# Reviewing minibinder designs against a bacterial acylphosphatase

A tryptophan on one helix, with its broad aromatic ring, is the most distinctive residue of this site on a bacterial acylphosphatase. The prospective partner is an 88-residue minibinder.

Target sequence: MVESTYPEQNTPLAQLAAGLWAGAPDLRTLAAYKSAVFRVNVLYSGRVQGVGFRATARAIASGHGLSGWVRNEPDGTVQLEAQGPQDSVEAFLADLRARMGRWIVSSQVCPVPVVADSGPFEIVR

Starting binder: QLPRPFQIPAFLRTRLPGLLMEETGERPDGEDGRLRRLSYYVFVMGERLTLDEFIARLRASPNPEFRQAADTIERERELYERALAAAR

All structures and effects here come from comparing predicted complexes, and none is measured. Each design mutates the template, meaning the best binder so far. Mutated positions always belong to the binder, and target residues are identified as such.

## Histidine in place of Glu23, leucine in place of Thr24

The starting binder has no reliable placement on the target, so neither loop residue has known contacts. Computed binding goes down, and the template stays. The variant is just as uncertainly placed, leaving no contacts to explain the drop.

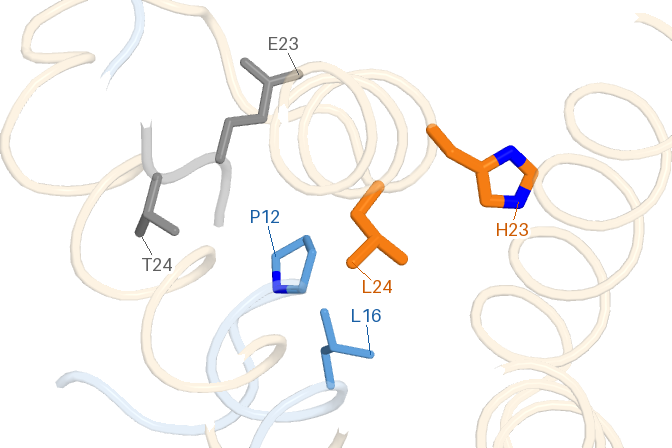
Histidine 23 and leucine 24 near target Pro12 and Leu16, with the old binder laid onto the new pose (old side chains gray, new orange, target blue). These views use one predicted model apiece and draw its polar contacts as dashes; the discussion ignores those that don't recur across predictions.

## Proline in place of Tyr40, isoleucine in place of Met45

These loop residues also start without assignable contacts. The pair is predicted to strengthen binding and becomes the template.

A credible pose emerges, with Ile45 against target Leu13, Leu16, Leu20 and Tyr33, a nonpolar patch that plausibly suits a branched hydrocarbon. Pro40 makes no consistent contact but may stiffen its loop, so either mutation could matter.

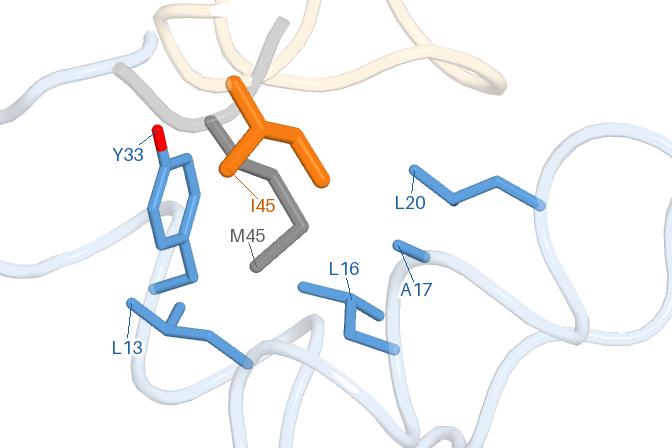
Isoleucine in place of Met45, with target Leu13, Leu16, Ala17, Leu20 and Tyr33.

## Serine in place of Thr24, leucine in place of Phe43, tryptophan in place of Phe66

Thr24 grazes target Val105 and Ser106, and Phe43 grazes target Val109. Helical Phe66 rests on target Trp21 and Gly23. This design outperforms the template in silico and replaces it.

Ser24 remains peripheral, Leu43 settles onto target Val109, and Trp66 lies against target Trp21. Binder Leu20 gains target Leu93, while binder Leu16 and Glu22 lose target Trp21 and Ser107, respectively. Closer nonpolar packing may explain the shared gain.

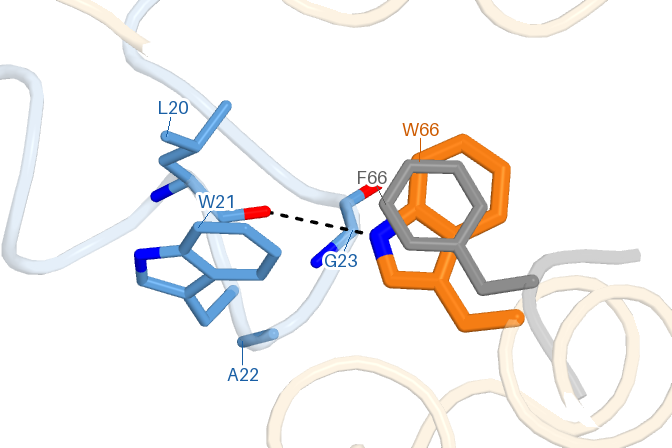
Tryptophan in place of Phe66, with target Leu20, Trp21, Ala22 and Gly23.

## Aspartate in place of Ile45, tyrosine in place of Trp66

Ile45 sits against target Leu16, Ala17 and Tyr33, and Trp66 against target Trp21. Computed binding falls sharply, and both mutations are dropped.

The pose becomes uncertain. Burying a carboxylate in a greasy patch is a likely cost, though the smaller ring at 66 may contribute.

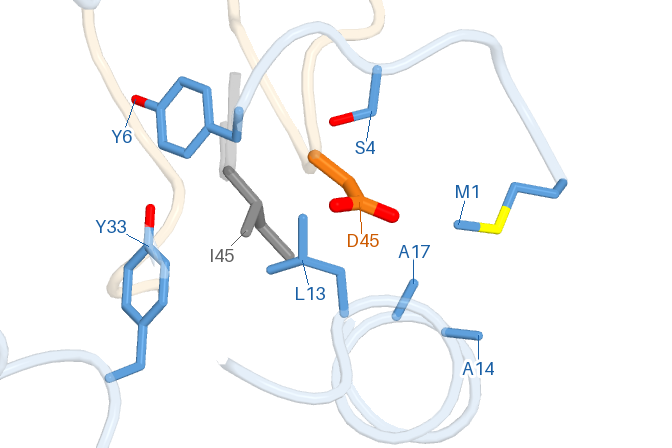
Aspartate in place of Ile45, laid onto the template's pose, with target residues including Leu13, Ala17 and Tyr33.

## Valine in place of Pro17, asparagine in place of Ser24, tryptophan in place of Val44

Pro17 nestles among target Leu16, Leu20, Leu30 and Tyr33. Ser24 skims target Val105 and Ser106, and strand residue Val44 meets target Trp21. The combination is expected to hurt badly, so the template stands.

No dependable pose remains. Losing proline may loosen a well-packed loop, and tryptophan may be too large for valine's space.

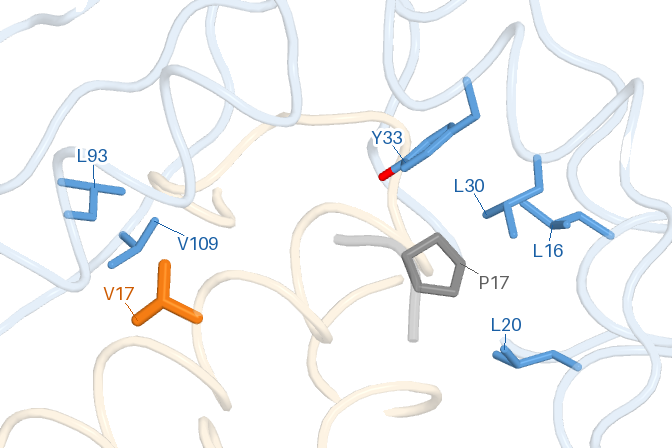
Valine in place of Pro17, laid onto the template's pose, with target residues including Leu16, Leu20, Leu30 and Tyr33.

## Asparagine in place of Gln1, arginine in place of Pro62

Terminal Gln1 touches target Arg102 and Trp103, while loop residue Pro62 touches target Ala22. The design underperforms severely in silico and is set aside.

Its placement is unresolved. A long, charged arginine may be a poor substitute for a compact ring beside alanine, but the shortened terminal side chain is not tested separately.

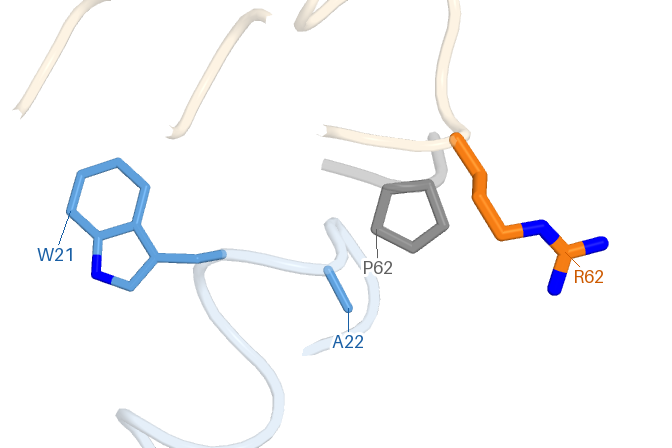
Arginine in place of Pro62, laid onto the template's pose, with target Trp21 and Ala22.

## Lysine in place of Leu2, tyrosine in place of Trp66

Leu2 lies against target Arg102 and Val105 and hydrogen-bonds to that arginine through its backbone. Trp66 contacts target Trp21. The pair is predicted to weaken binding greatly and is discarded.

The model no longer settles on a pose. Lysine brings positive charge toward an arginine, a plausible penalty, although the tyrosine again clouds attribution.

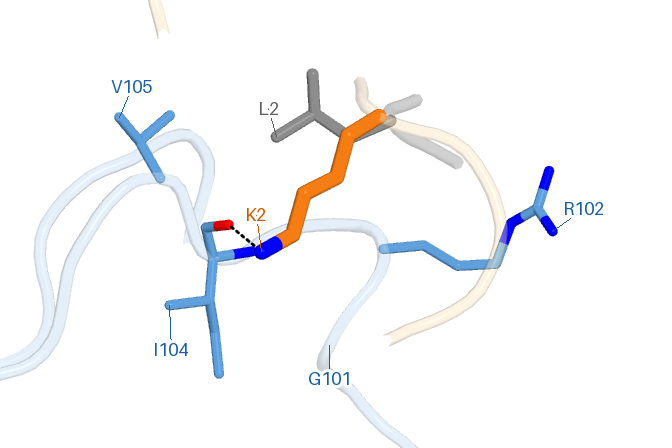
Lysine in place of Leu2, with target Gly101, Arg102, Ile104 and Val105.

## Valine in place of Pro40, isoleucine in place of Val44, alanine in place of Gly46

Pro40 brushes target Arg97, Val44 contacts target Trp21, and Gly46 just reaches target Tyr6. Computed binding goes far down, leaving the template unchanged.

These modest substitutions leave no trustworthy pose, which the sparse contacts hardly explain. Proline and glycine have unusual backbone preferences, so altered loop shape is one possibility.

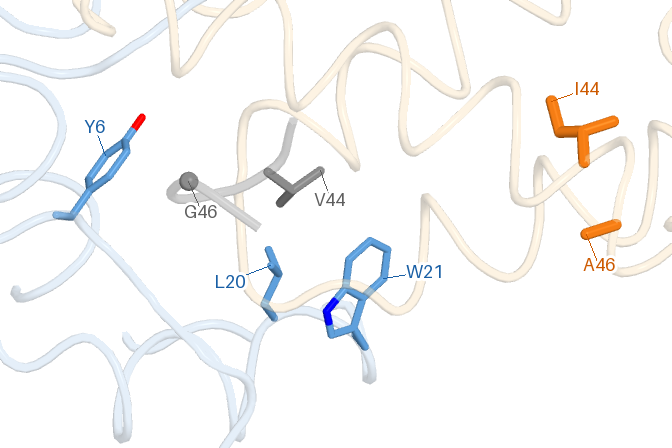
Alanine in place of Gly46 and isoleucine in place of Val44, laid onto the template's pose, with target Tyr6, Leu20 and Trp21.

## Isoleucine in place of Leu20, aspartate in place of Glu31

Strand residue Leu20 leans on target Glu90 and Leu93, whereas Glu31 has no lasting contact. The mutations are expected to help, and both are carried forward.

Ile20 keeps those partners and adds target Val109. Asp31 stays out of the interface, and binder Thr14 loses a backbone hydrogen bond to target Lys34. Isoleucine's strand preference and extra contact offer a likely, though unisolated, explanation.

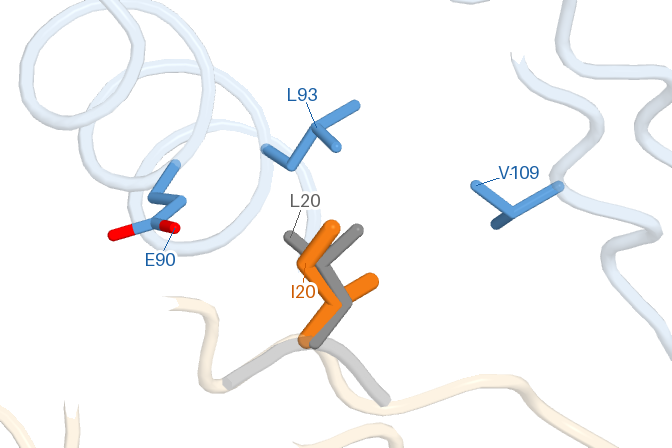
Isoleucine in place of Leu20, with target Glu90, Leu93 and Val109.

## Isoleucine in place of Glu22, methionine in place of Glu23

Glu22 touches target Gln108 and hydrogen-bonds to the backbone of target Val109. Glu23 forms a salt bridge with target Arg97, contacts target Ile104 and Ser106, and makes backbone hydrogen bonds with target Ser107. Predicted binding weakens drastically, and the template is retained.

The pose is now unreliable. Nonpolar side chains cannot reproduce the glutamates' polar interactions, which probably help align the binder along this target strand.

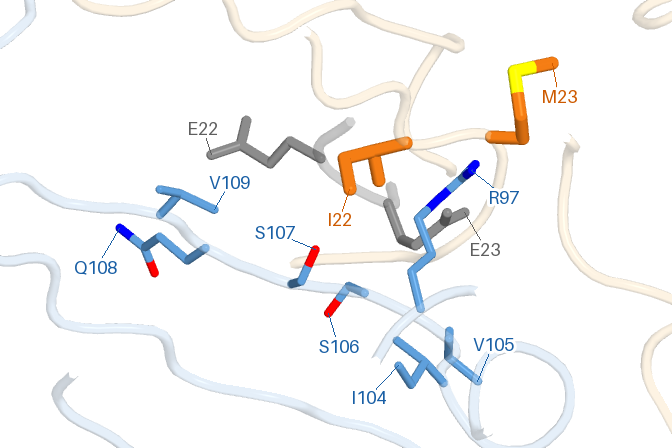
Methionine in place of Glu23 and isoleucine in place of Glu22, laid onto the template's pose, with target Arg97 and Ile104 through Val109.

## Isoleucine in place of Leu2, tyrosine in place of Leu35

Both loop leucines touch target Val105, and Leu2 also contacts target Arg102, including a hydrogen bond between backbones. Computed binding goes up, making this the template.

Ile2 trades target Arg102 for Arg47 and Trp103 while keeping Val105. Tyr35 spans target Gly46, Arg47 and Val105 and hydrogen-bonds to the glycine's backbone. This broader coverage apparently outweighs contacts lost by binder Gln1, Pro5 and Pro17.

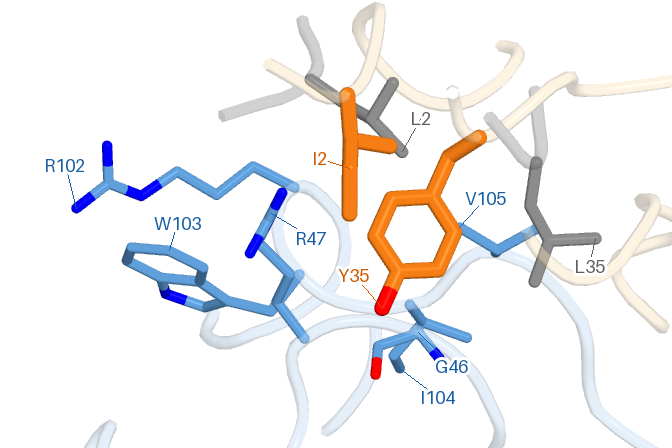
Isoleucine in place of Leu2 and tyrosine in place of Leu35, with target residues including Gly46, Arg47, Trp103 and Val105.

## Aspartate in place of Pro5, phenylalanine in place of Leu16

In the binder's loops, Pro5 rests on target Gly101, and Leu16 on target Leu20 and Trp21. The design underperforms by a wide margin in silico and goes no further.

It cannot be placed reliably. Phenylalanine may crowd the target's tryptophan, or aspartate may unsettle a loop that proline restrains.

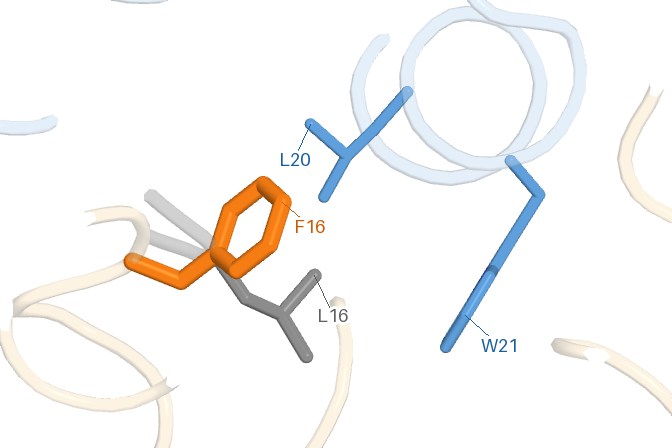
Phenylalanine in place of Leu16, laid onto the template's pose, with target Leu20 and Trp21.

## Serine in place of Arg37, leucine in place of Gly46, methionine in place of Pro62

Arg37 hydrogen-bonds to the backbone of target Gly101 and Ile104. Gly46 skirts target Tyr6 and Pro7, and Pro62 meets target Ala22. A large loss of binding is predicted, so none is kept.

No convincing pose survives. Serine is probably too short to bridge those backbone groups, and the other mutations may distort their loops.

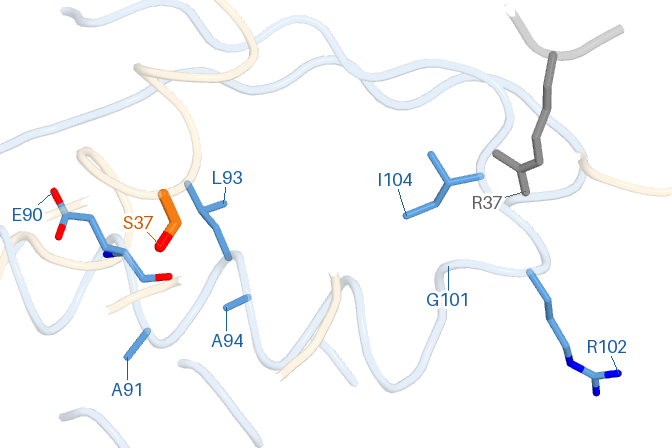
Serine in place of Arg37, laid onto the template's pose, with target residues including Gly101, Arg102 and Ile104.

## Tyrosine in place of Leu16, histidine in place of Gly25, phenylalanine in place of Arg37

Leu16 contacts target Leu20 and Trp21, Gly25 grazes target Val105 and Ser106, and Arg37 bonds to the target backbone. The trio is expected to hurt substantially and is rejected.

Placement again becomes doubtful. Phenylalanine cannot donate arginine's hydrogen bonds, and a second aromatic at 16 may repeat the crowding.

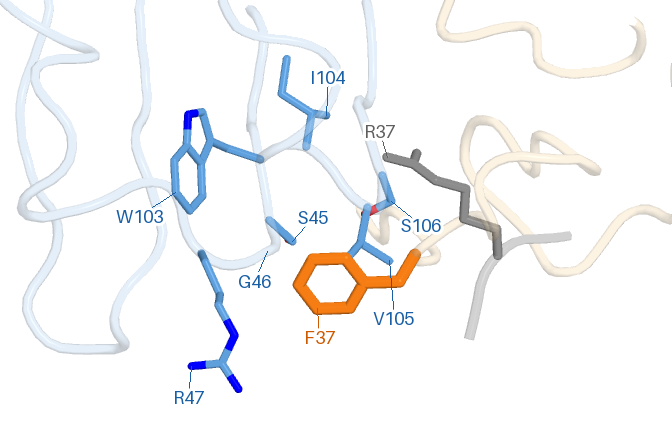
Phenylalanine in place of Arg37, laid onto the template's pose, with target residues including Arg47, Trp103, Ile104 and Val105.

## Methionine in place of Gly46, isoleucine in place of Arg57

Gly46 lies at the fringe of target Tyr6 and Pro7, and helical Arg57 lies against target Trp21. Computed binding drops steeply, and the template holds.

No firm pose is found. Arginine can lay its long side chain across an aromatic ring in a way isoleucine cannot. This is also the third setback involving Gly46, always alongside other mutations.

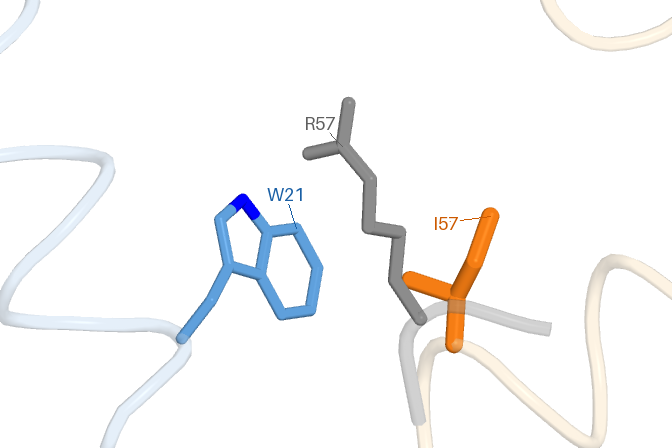
Isoleucine in place of Arg57, laid onto the template's pose, with target Trp21.

## Tryptophan in place of Pro5, glutamate in place of Gly25

Pro5 contacts target Gly101, while Gly25 only skims target Val105 and Ser106. The mutations are predicted to weaken binding markedly and are not adopted.

A pose persists: Trp5 touches target Arg97 and Gly101, Glu25 touches target Ser106, and binder Pro17 regains target Tyr33. However, binder Tyr35 loses its hydrogen bond to target Gly46 and its contact with target Arg47. The added bulk may displace a more useful interaction.

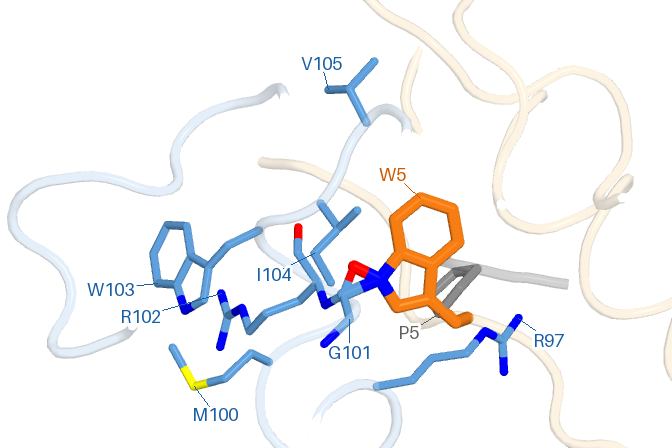
Tryptophan in place of Pro5, with target Arg97 and Met100 through Val105.

## Leucine in place of Tyr35, tyrosine in place of Trp66

Tyr35 covers target Gly46, Arg47 and Val105, hydrogen-bonding to the glycine, and Trp66 contacts target Leu20 and Trp21. Computed binding goes down, and the template stays.

Leu35 retains only target Val105, and binder Ile2 loses target Arg47 and Trp103. Tyr66 meets target Trp21 and Gly23, and binder Pro17, Ile45 and Ser61 gain contacts. The losses around position 35 plausibly dominate. Since this pose holds, tyrosine at 66 may not alone explain the earlier collapses.

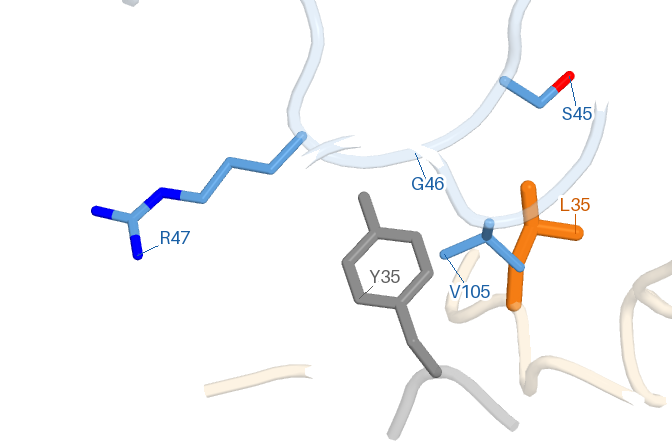
Leucine in place of Tyr35, with target Ser45, Gly46, Arg47 and Val105.

## The resulting binder

The best design is the template that introduces Ile2 and Tyr35. It also carries Ile20, Ser24, Asp31, Pro40, Leu43, Ile45 and Trp66. Its interface is confidently modelled, and it far outperforms the start in silico.

Final binder: QIPRPFQIPAFLRTRLPGLIMEESGERPDGDDGRYRRLSPYVLVIGERLTLDEFIARLRASPNPEWRQAADTIERERELYERALAAAR

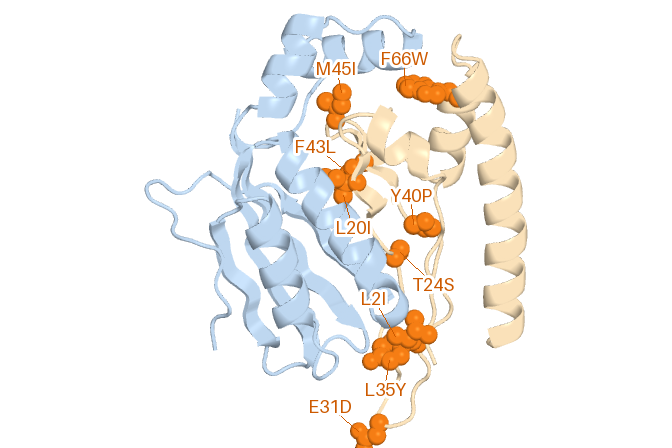
The whole final complex, with the target pale blue, the binder pale orange and side chains that differ from the start as orange spheres.

## What this target wants

The predictions favor enclosing target Trp21 with binder Leu16, Val44, Phe54, Arg57, Leu58 and Trp66. They also favor compact nonpolar side chains nearby: binder Ile45 on target Leu13, Leu16, Ala17 and Tyr33, Pro17 on target Leu20 and Leu30, and Ile20 and Leu43 on target Val109.

Along the target's strand and adjoining loops, they favor polar partners: binder Glu23 for target Arg97, and Glu22, Tyr35 and Arg37 for the target backbone. Binder Ile2 adds nonpolar cover over target Trp103 and Val105.

The modelled results argue against charge at binder positions 2 and 45, aromatics at 16 and 44, removing those polar partners, and replacing Gly25, Gly46 or the prolines at 5, 17, 40 and 62. Every design combines mutations, so these position-level preferences remain inferences.